The target was the conjugal transfer protein TraF from Vibrio.

Target sequence: MKKLVTAIITLCLVSPISLAQPLSEQKFNERYGLWFAFESTCSPCLKFAPTLYQFATKHGLYLQAISKDAKPLRSWPGPWAKNENAVLYRLGIEEYPTPTLLLFDSHSGERMLIGVGLMTEEQLKTRIYELTNIALGDVQ

Starting nanobody, numbered sequentially along the chain: QVQLVESGGGLVQAGGSLRLSCAASGFALDQSYNAWYRQAPGKEREWVAAISNIPSKTKYADSVKGRFTISRDNAKNTVYLQMNSLKPEDTAVYYCYVFLDGRYWGQGTQVTVSA

Predicted starting complex, target first:
Amino acid sequence: MKKLVTAIITLCLVSPISLAQPLSEQKFNERYGLWFAFESTCSPCLKFAPTLYQFATKHGLYLQAISKDAKPLRSWPGPWAKNENAVLYRLGIEEYPTPTLLLFDSHSGERMLIGVGLMTEEQLKTRIYELTNIALGDVQ
Amino acid sequence: QVQLVESGGGLVQAGGSLRLSCAASGFALDQSYNAWYRQAPGKEREWVAAISNIPSKTKYADSVKGRFTISRDNAKNTVYLQMNSLKPEDTAVYYCYVFLDGRYWGQGTQVTVSA
């Protein structure tokens, strides 16, 4: 009896919770994703990056980070791409100050501004809801 | 000039495996949204998998979870779809999809899974 209970508990902890996403997050990730533009010496970028990284990780969001000056941001723990091949110009945000957060809609082909500058997690959720009508982080 | 070149489709028996490749030119895949879609005869095109720059954030449709794996080799500018434990309902044309300054589709590669 003790061995079976231990095995069941171990199996339950590994299997269902770590692999599942809420339906709202699945719906978002089938269509939407984020571009994050930063600069290595940008003070609001340094402050914003941990919040954004945790938010994207928590909700399983698609995110591409792009360094405008092609250098790392010391508070960004994830991968990032250099600003090459005119990528920020192609995204339509070359003239924007950093940090800039852009939402893309893979179905319509539209890109929509989430915000420029420092944002809180609640501001991120609110802005994404305004743009997509999807409430991230709610259990339904 | 953006180009997406798909390869690796074909005919396979149920339970078999295939690996699809999509080689990109004209931009870097690590700057763009990368996904695989599929379209079965008489059905709408459906999303299958996507990959993010955040390493733990590959995403899959429920119908393929645990069987398909998306990956990317940035040095080769190529995205892959490893398809294992294939079923007849996986039969479709598979499309590489990239979104950046527009929507870009590969030509499609046929995957046919026989019973």

All structures and effects on binding were computed with a model, not measured.

For the first mutant, K57->L/R103->Y, the predicted effect on binding was a decrease. Binder K57 in CDR2 had rested against target G60, while R103 in CDR3 had lain along the target's H107 to G109 and hydrogen-bonded to the H107 backbone. The mutant could not be placed reliably, and neither change could be singled out. The starting design remained the baseline.

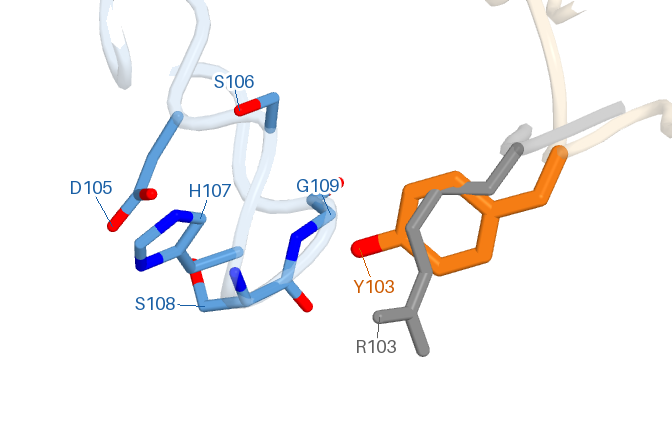
R103->Y beside target D105 to G109, with the old side chain in gray, the new one in orange and target residues in blue. The close-ups each come from a single predicted structure, whose polar contacts are dashed; a bond that most other predictions lack is treated as absent in the text.

For A28->T in CDR1, the prediction amounted to an improvement, and this mutant became the baseline. Threonine added a hydroxyl and a methyl group, yet like alanine it only grazed target N85. Elsewhere, binder L100 lost its contact with target W35, so the contacts did not explain the gain.

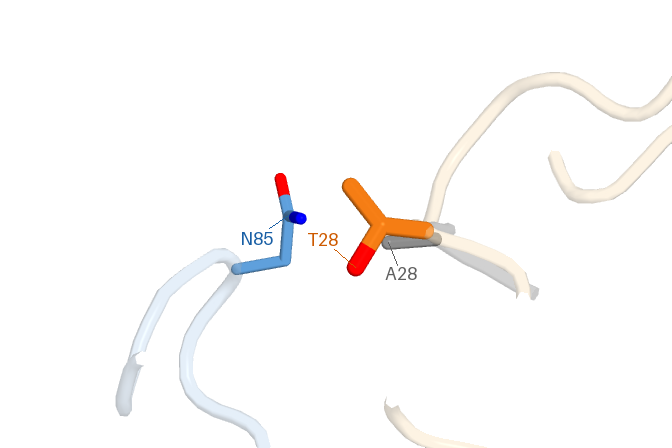
A28->T beside target N85.

D101->Y in CDR3 came out as a large predicted regression from the baseline. The aspartate had lain against target R90 and formed a salt bridge with it, while its backbone hydrogen-bonded to target R111. Tyrosine offered bulk but no negative charge, and no dependable pose emerged.

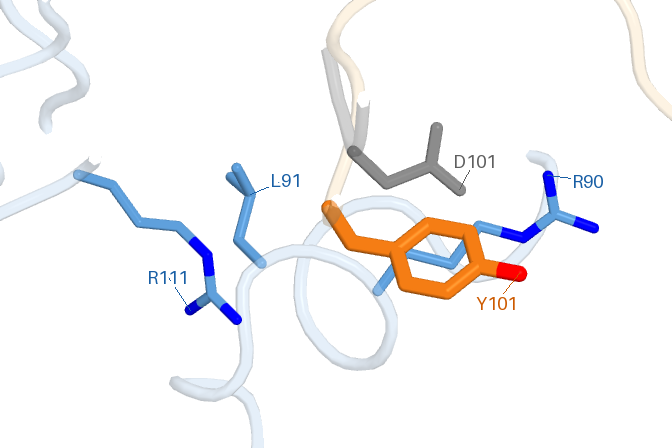
D101->Y near target R90, L91 and R111.

Had Y33->W/R103->H been adopted, the target was expected to be held far more weakly. Binder Y33 in CDR1 had nestled among target Y62, F104 and S106. Tryptophan may have been too large there, or histidine too short to replace arginine's bond to the target H107 backbone. With both changed and the pose uncertain, these explanations could not be separated.

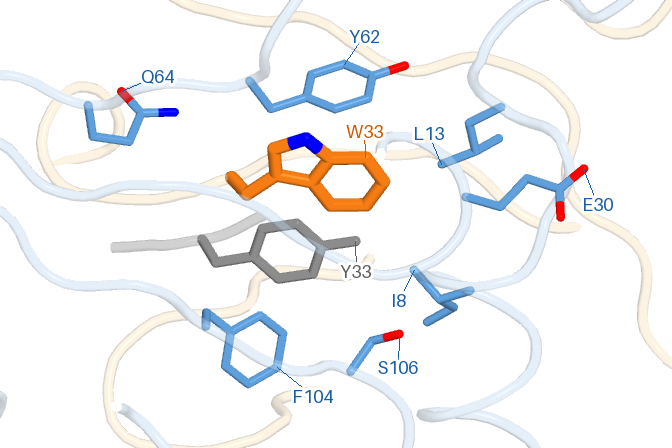
Y33->W among target residues including Y62, F104 and S106.

After D101->N, the predicted affinity was far lower, and the binder had no convincing placement. Asparagine kept nearly the size and shape of aspartate while dropping its charge. That made this an informative comparison, pointing to the salt bridge with target R90 as the feature that mattered.

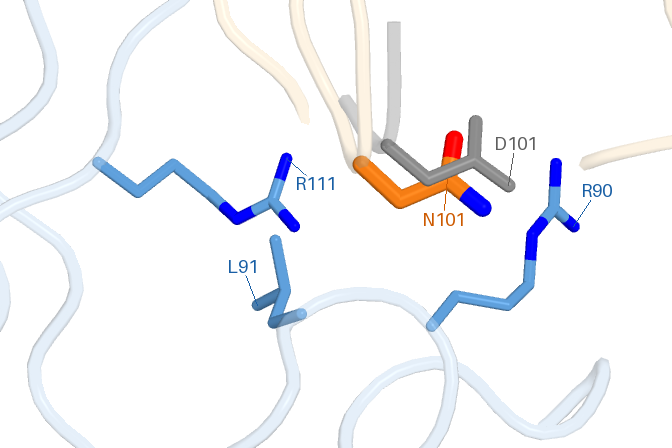
D101->N laid onto the earlier design's pose, near target R90, L91 and R111.

In the modelled complex, the N34->M/L100->D mutant bound far less favorably than the baseline. Binder N34 in CDR1 and L100 in CDR3 had made backbone hydrogen bonds to target Y62 and R111, respectively. A charge near the target's hydrophobic W35 and L91 may have been costly, but the pose was unresolved and neither change was tested alone.

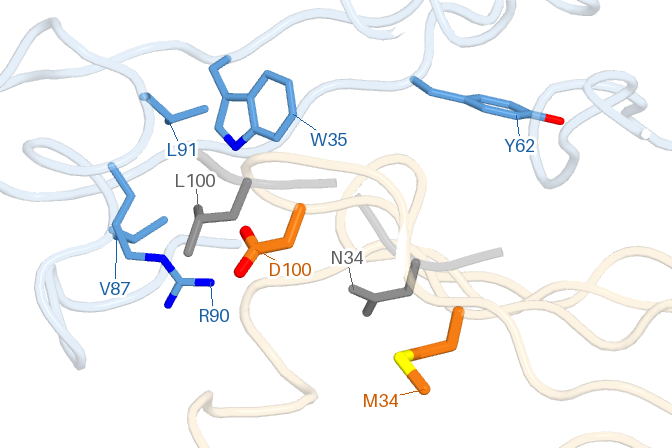
N34->M/L100->D with target W35, Y62, V87, R90 and L91.

For K57->G, the computed effect on binding was an increase. Lysine had touched target T57 and G60 and hydrogen-bonded to the T57 backbone. Glycine only brushed target G60 to Y62, but the neighboring binder S56 now settled against T57. Removing the side chain perhaps let CDR2 sit more comfortably. The change joined A28->T in the baseline.

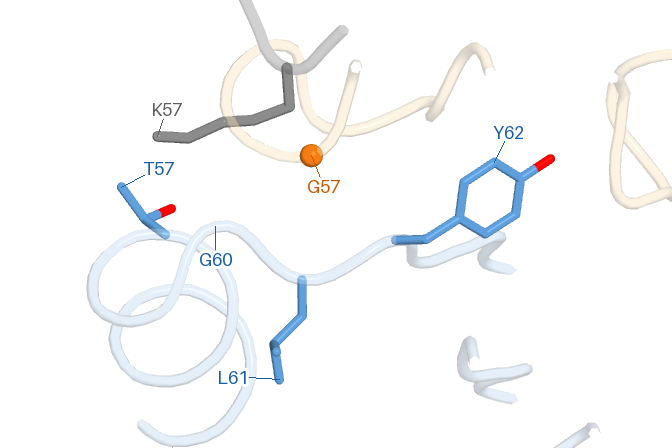
K57->G beside target T57, G60, L61 and Y62.

The verdict on D101->L was a large predicted setback. Leucine still leaned on target R90 but could not form the salt bridge. New contacts appeared elsewhere, yet CDR1 lost links to target R90, A81 and E84. Touching the arginine was apparently no substitute for pairing with its charge.

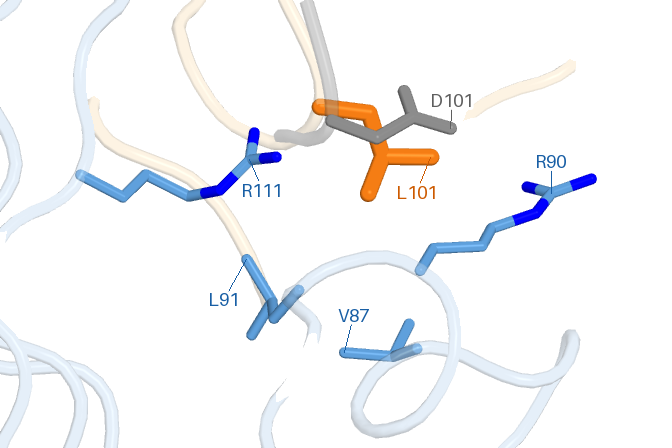
D101->L near target V87, R90, L91 and R111.

G57->R registered as a computed regression from the baseline. Arginine restored lysine's hydrogen bond to the target T57 backbone and its contact with G60. However, binder S32, N34 and I51 all lost backbone hydrogen bonds to target Y62, suggesting that a local gain had disturbed the wider fit.

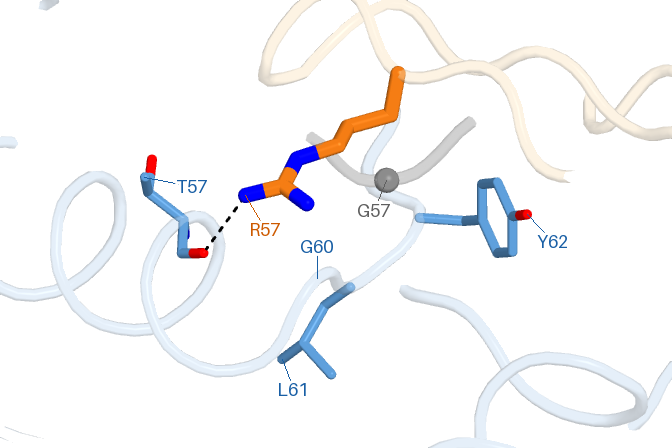
G57->R beside target T57, G60, L61 and Y62.

With S56->F in CDR2, the model predicted a weaker hold on the target. Serine had sat against target T57, whereas phenylalanine found no lasting partner. Binder P55, Y97 and L100 gained contacts, but these seemingly did not offset trading a small polar contact for an unused hydrophobic ring.

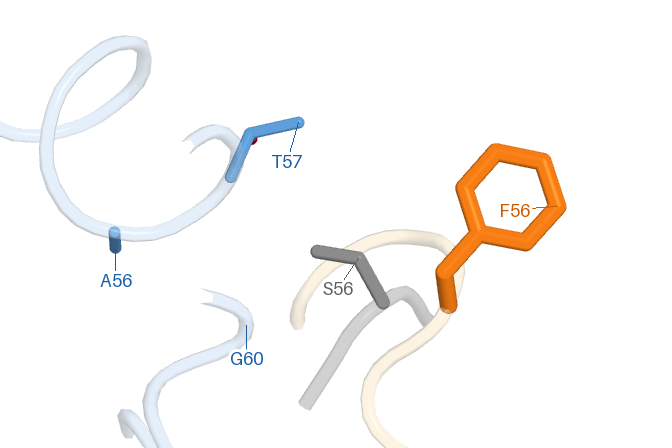
S56->F near target A56, T57 and G60.

After D30->R in CDR1, the computed affinity was lower. Arginine kept the contact with target A81 and gained a backbone hydrogen bond to target Q64, while binder N53 lost its own backbone bond to Q64. Binder T28 and L100 also gained contacts, so the cost may have come from the disturbance at N53 or from the reversed charge.

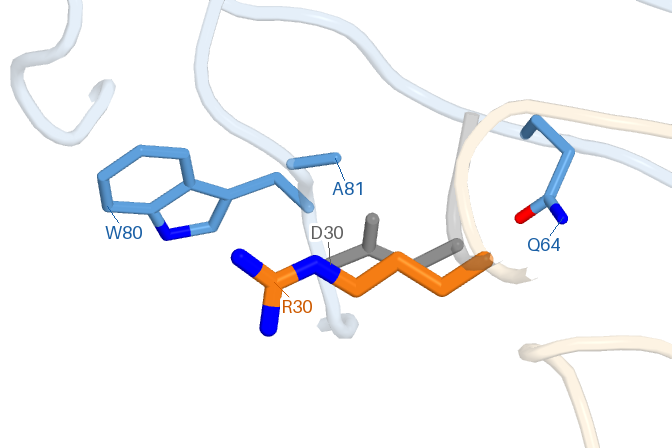
D30->R with target Q64, W80 and A81.

When modelled with the target, the G57->F mutant bound less favorably than the baseline. The ring spread across target A56, T57, G60 and L61, but binder S56 left T57, and binder N34 and I51 lost their backbone bonds to target Y62. As with arginine, a large side chain here seemed to gain contacts at its neighbors' expense.

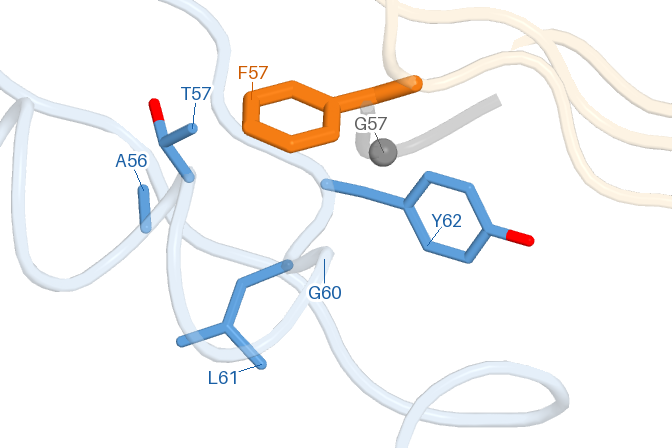
G57->F beside target A56, T57 and G60 to Y62.

For D101->G, the predicted effect on binding was a large decrease. Glycine scarcely reached target R90, the salt bridge disappeared, and CDR1 lost the same links as with leucine. Aromatic, polar, aliphatic and minimal replacements had now all fared badly, which implicated the missing charge more than size.

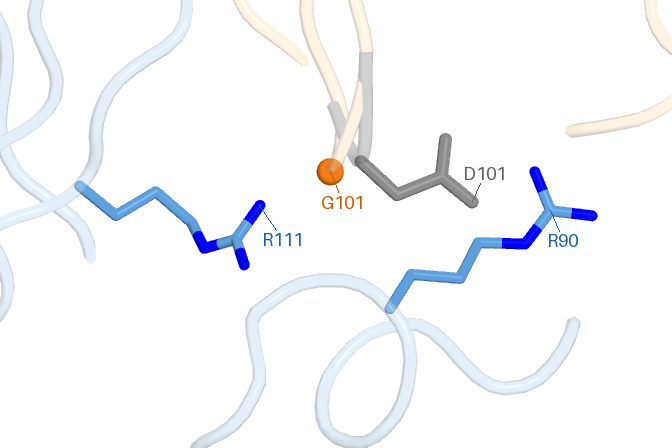
D101->G near target R90 and R111.

On balance, D30->H was predicted to be a neutral change, and it was not carried forward. Like arginine, histidine kept target A81 and added a backbone bond to target Q64, with the same gains at binder T28 and L100. This time binder N53 kept its bond, which, along with histidine's lesser charge, might explain the milder result.

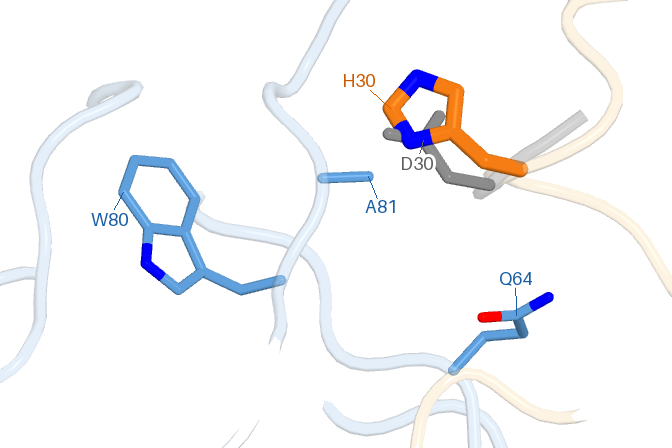
D30->H with target Q64, W80 and A81.

F27->D/G57->E went down as a predicted regression from the baseline. Binder F27 in CDR1 had lightly touched target N85 and R90, whereas aspartate made no consistent contact. The binder took a different pose, with E57 skimming target F104 and S106 instead of G60 to Y62. Either added negative charge could have contributed.

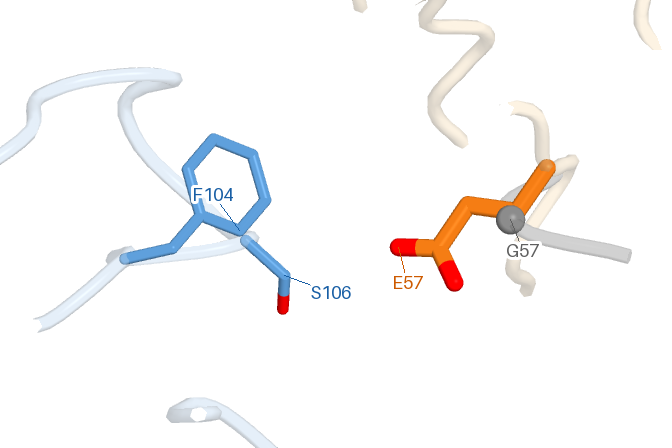
G57->E near target F104 and S106, with the old binder laid onto the new pose.

With S32->A/N53->L in place, the target was expected to be held more tightly, and this mutant became the baseline. Alanine in CDR1 preserved serine's backbone bonds to target Y62 and Q64. Leucine in CDR2 gave up a side-chain hydrogen bond to Q64 but kept the backbone bonds to target L63 and Q64, and it reached target P79 and W80. Binder Y37 gained a hydrogen bond to target H107, and binder Y97 and F99 met target S106. Leucine plausibly suited the nonpolar proline and tryptophan rings, although neither change could be credited alone.

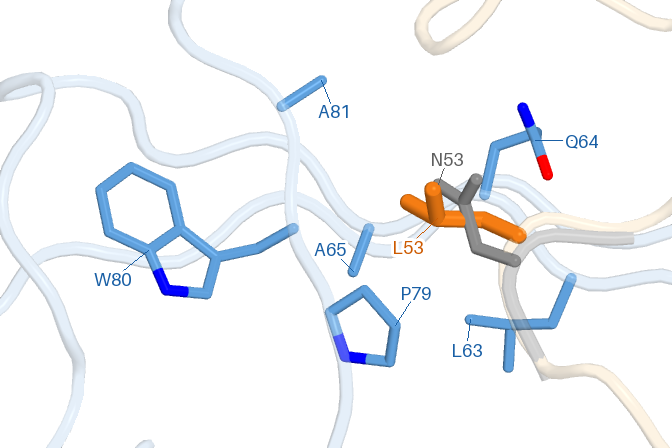
N53->L among target L63 to A65 and P79 to A81.

After A32->M, the predicted affinity was far lower. The backbone bonds to target Y62 and Q64 survived, but despite gains at T28 and L100, binder G26, Y37 and F99 lost contacts with target R90, H107 and S106, respectively. Methionine may have been too long for a site that accommodated serine and alanine.

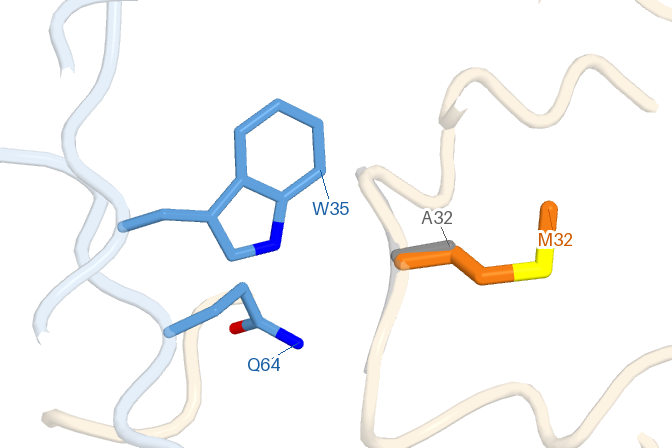
A32->M near target W35 and Q64.

The best design therefore carried A28->T/S32->A/N53->L/K57->G. It had a confidently modelled interface and was predicted to bind far better than the starting nanobody.

Final sequence: QVQLVESGGGLVQAGGSLRLSCAASGFTLDQAYNAWYRQAPGKEREWVAAISLIPSGTKYADSVKGRFTISRDNAKNTVYLQMNSLKPEDTAVYYCYVFLDGRYWGQGTQVTVSA

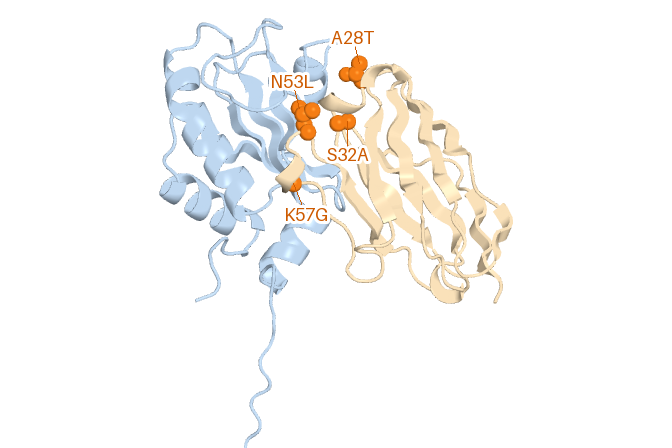
The whole final complex, with the target in pale blue, the binder in pale orange and side chains that differ from the start as orange spheres.

The predictions favored a binder whose CDR1 and CDR2 backbones hydrogen-bonded along target Y62 to Q64, with binder Q31 linking to target W35, K82 and E84. Aromatic Y33 and F99 covered the target's F104 and S106, hydrophobic L100 met target L91, and R103 followed target H107 to G109, though these positions were never changed alone. The clearest preference was for the negatively charged aspartate at binder position 101, opposite target R90. Also favored were glycine at 57, threonine at 28, and a small alanine at 32 paired with a nonpolar leucine at 53.

The predictions argued against uncharged residues at 101, large side chains at 32, 56 or 57, and arginine at 30. Extra contacts brought no predicted benefit when they came at the cost of the salt bridge or the backbone bonds to target Y62.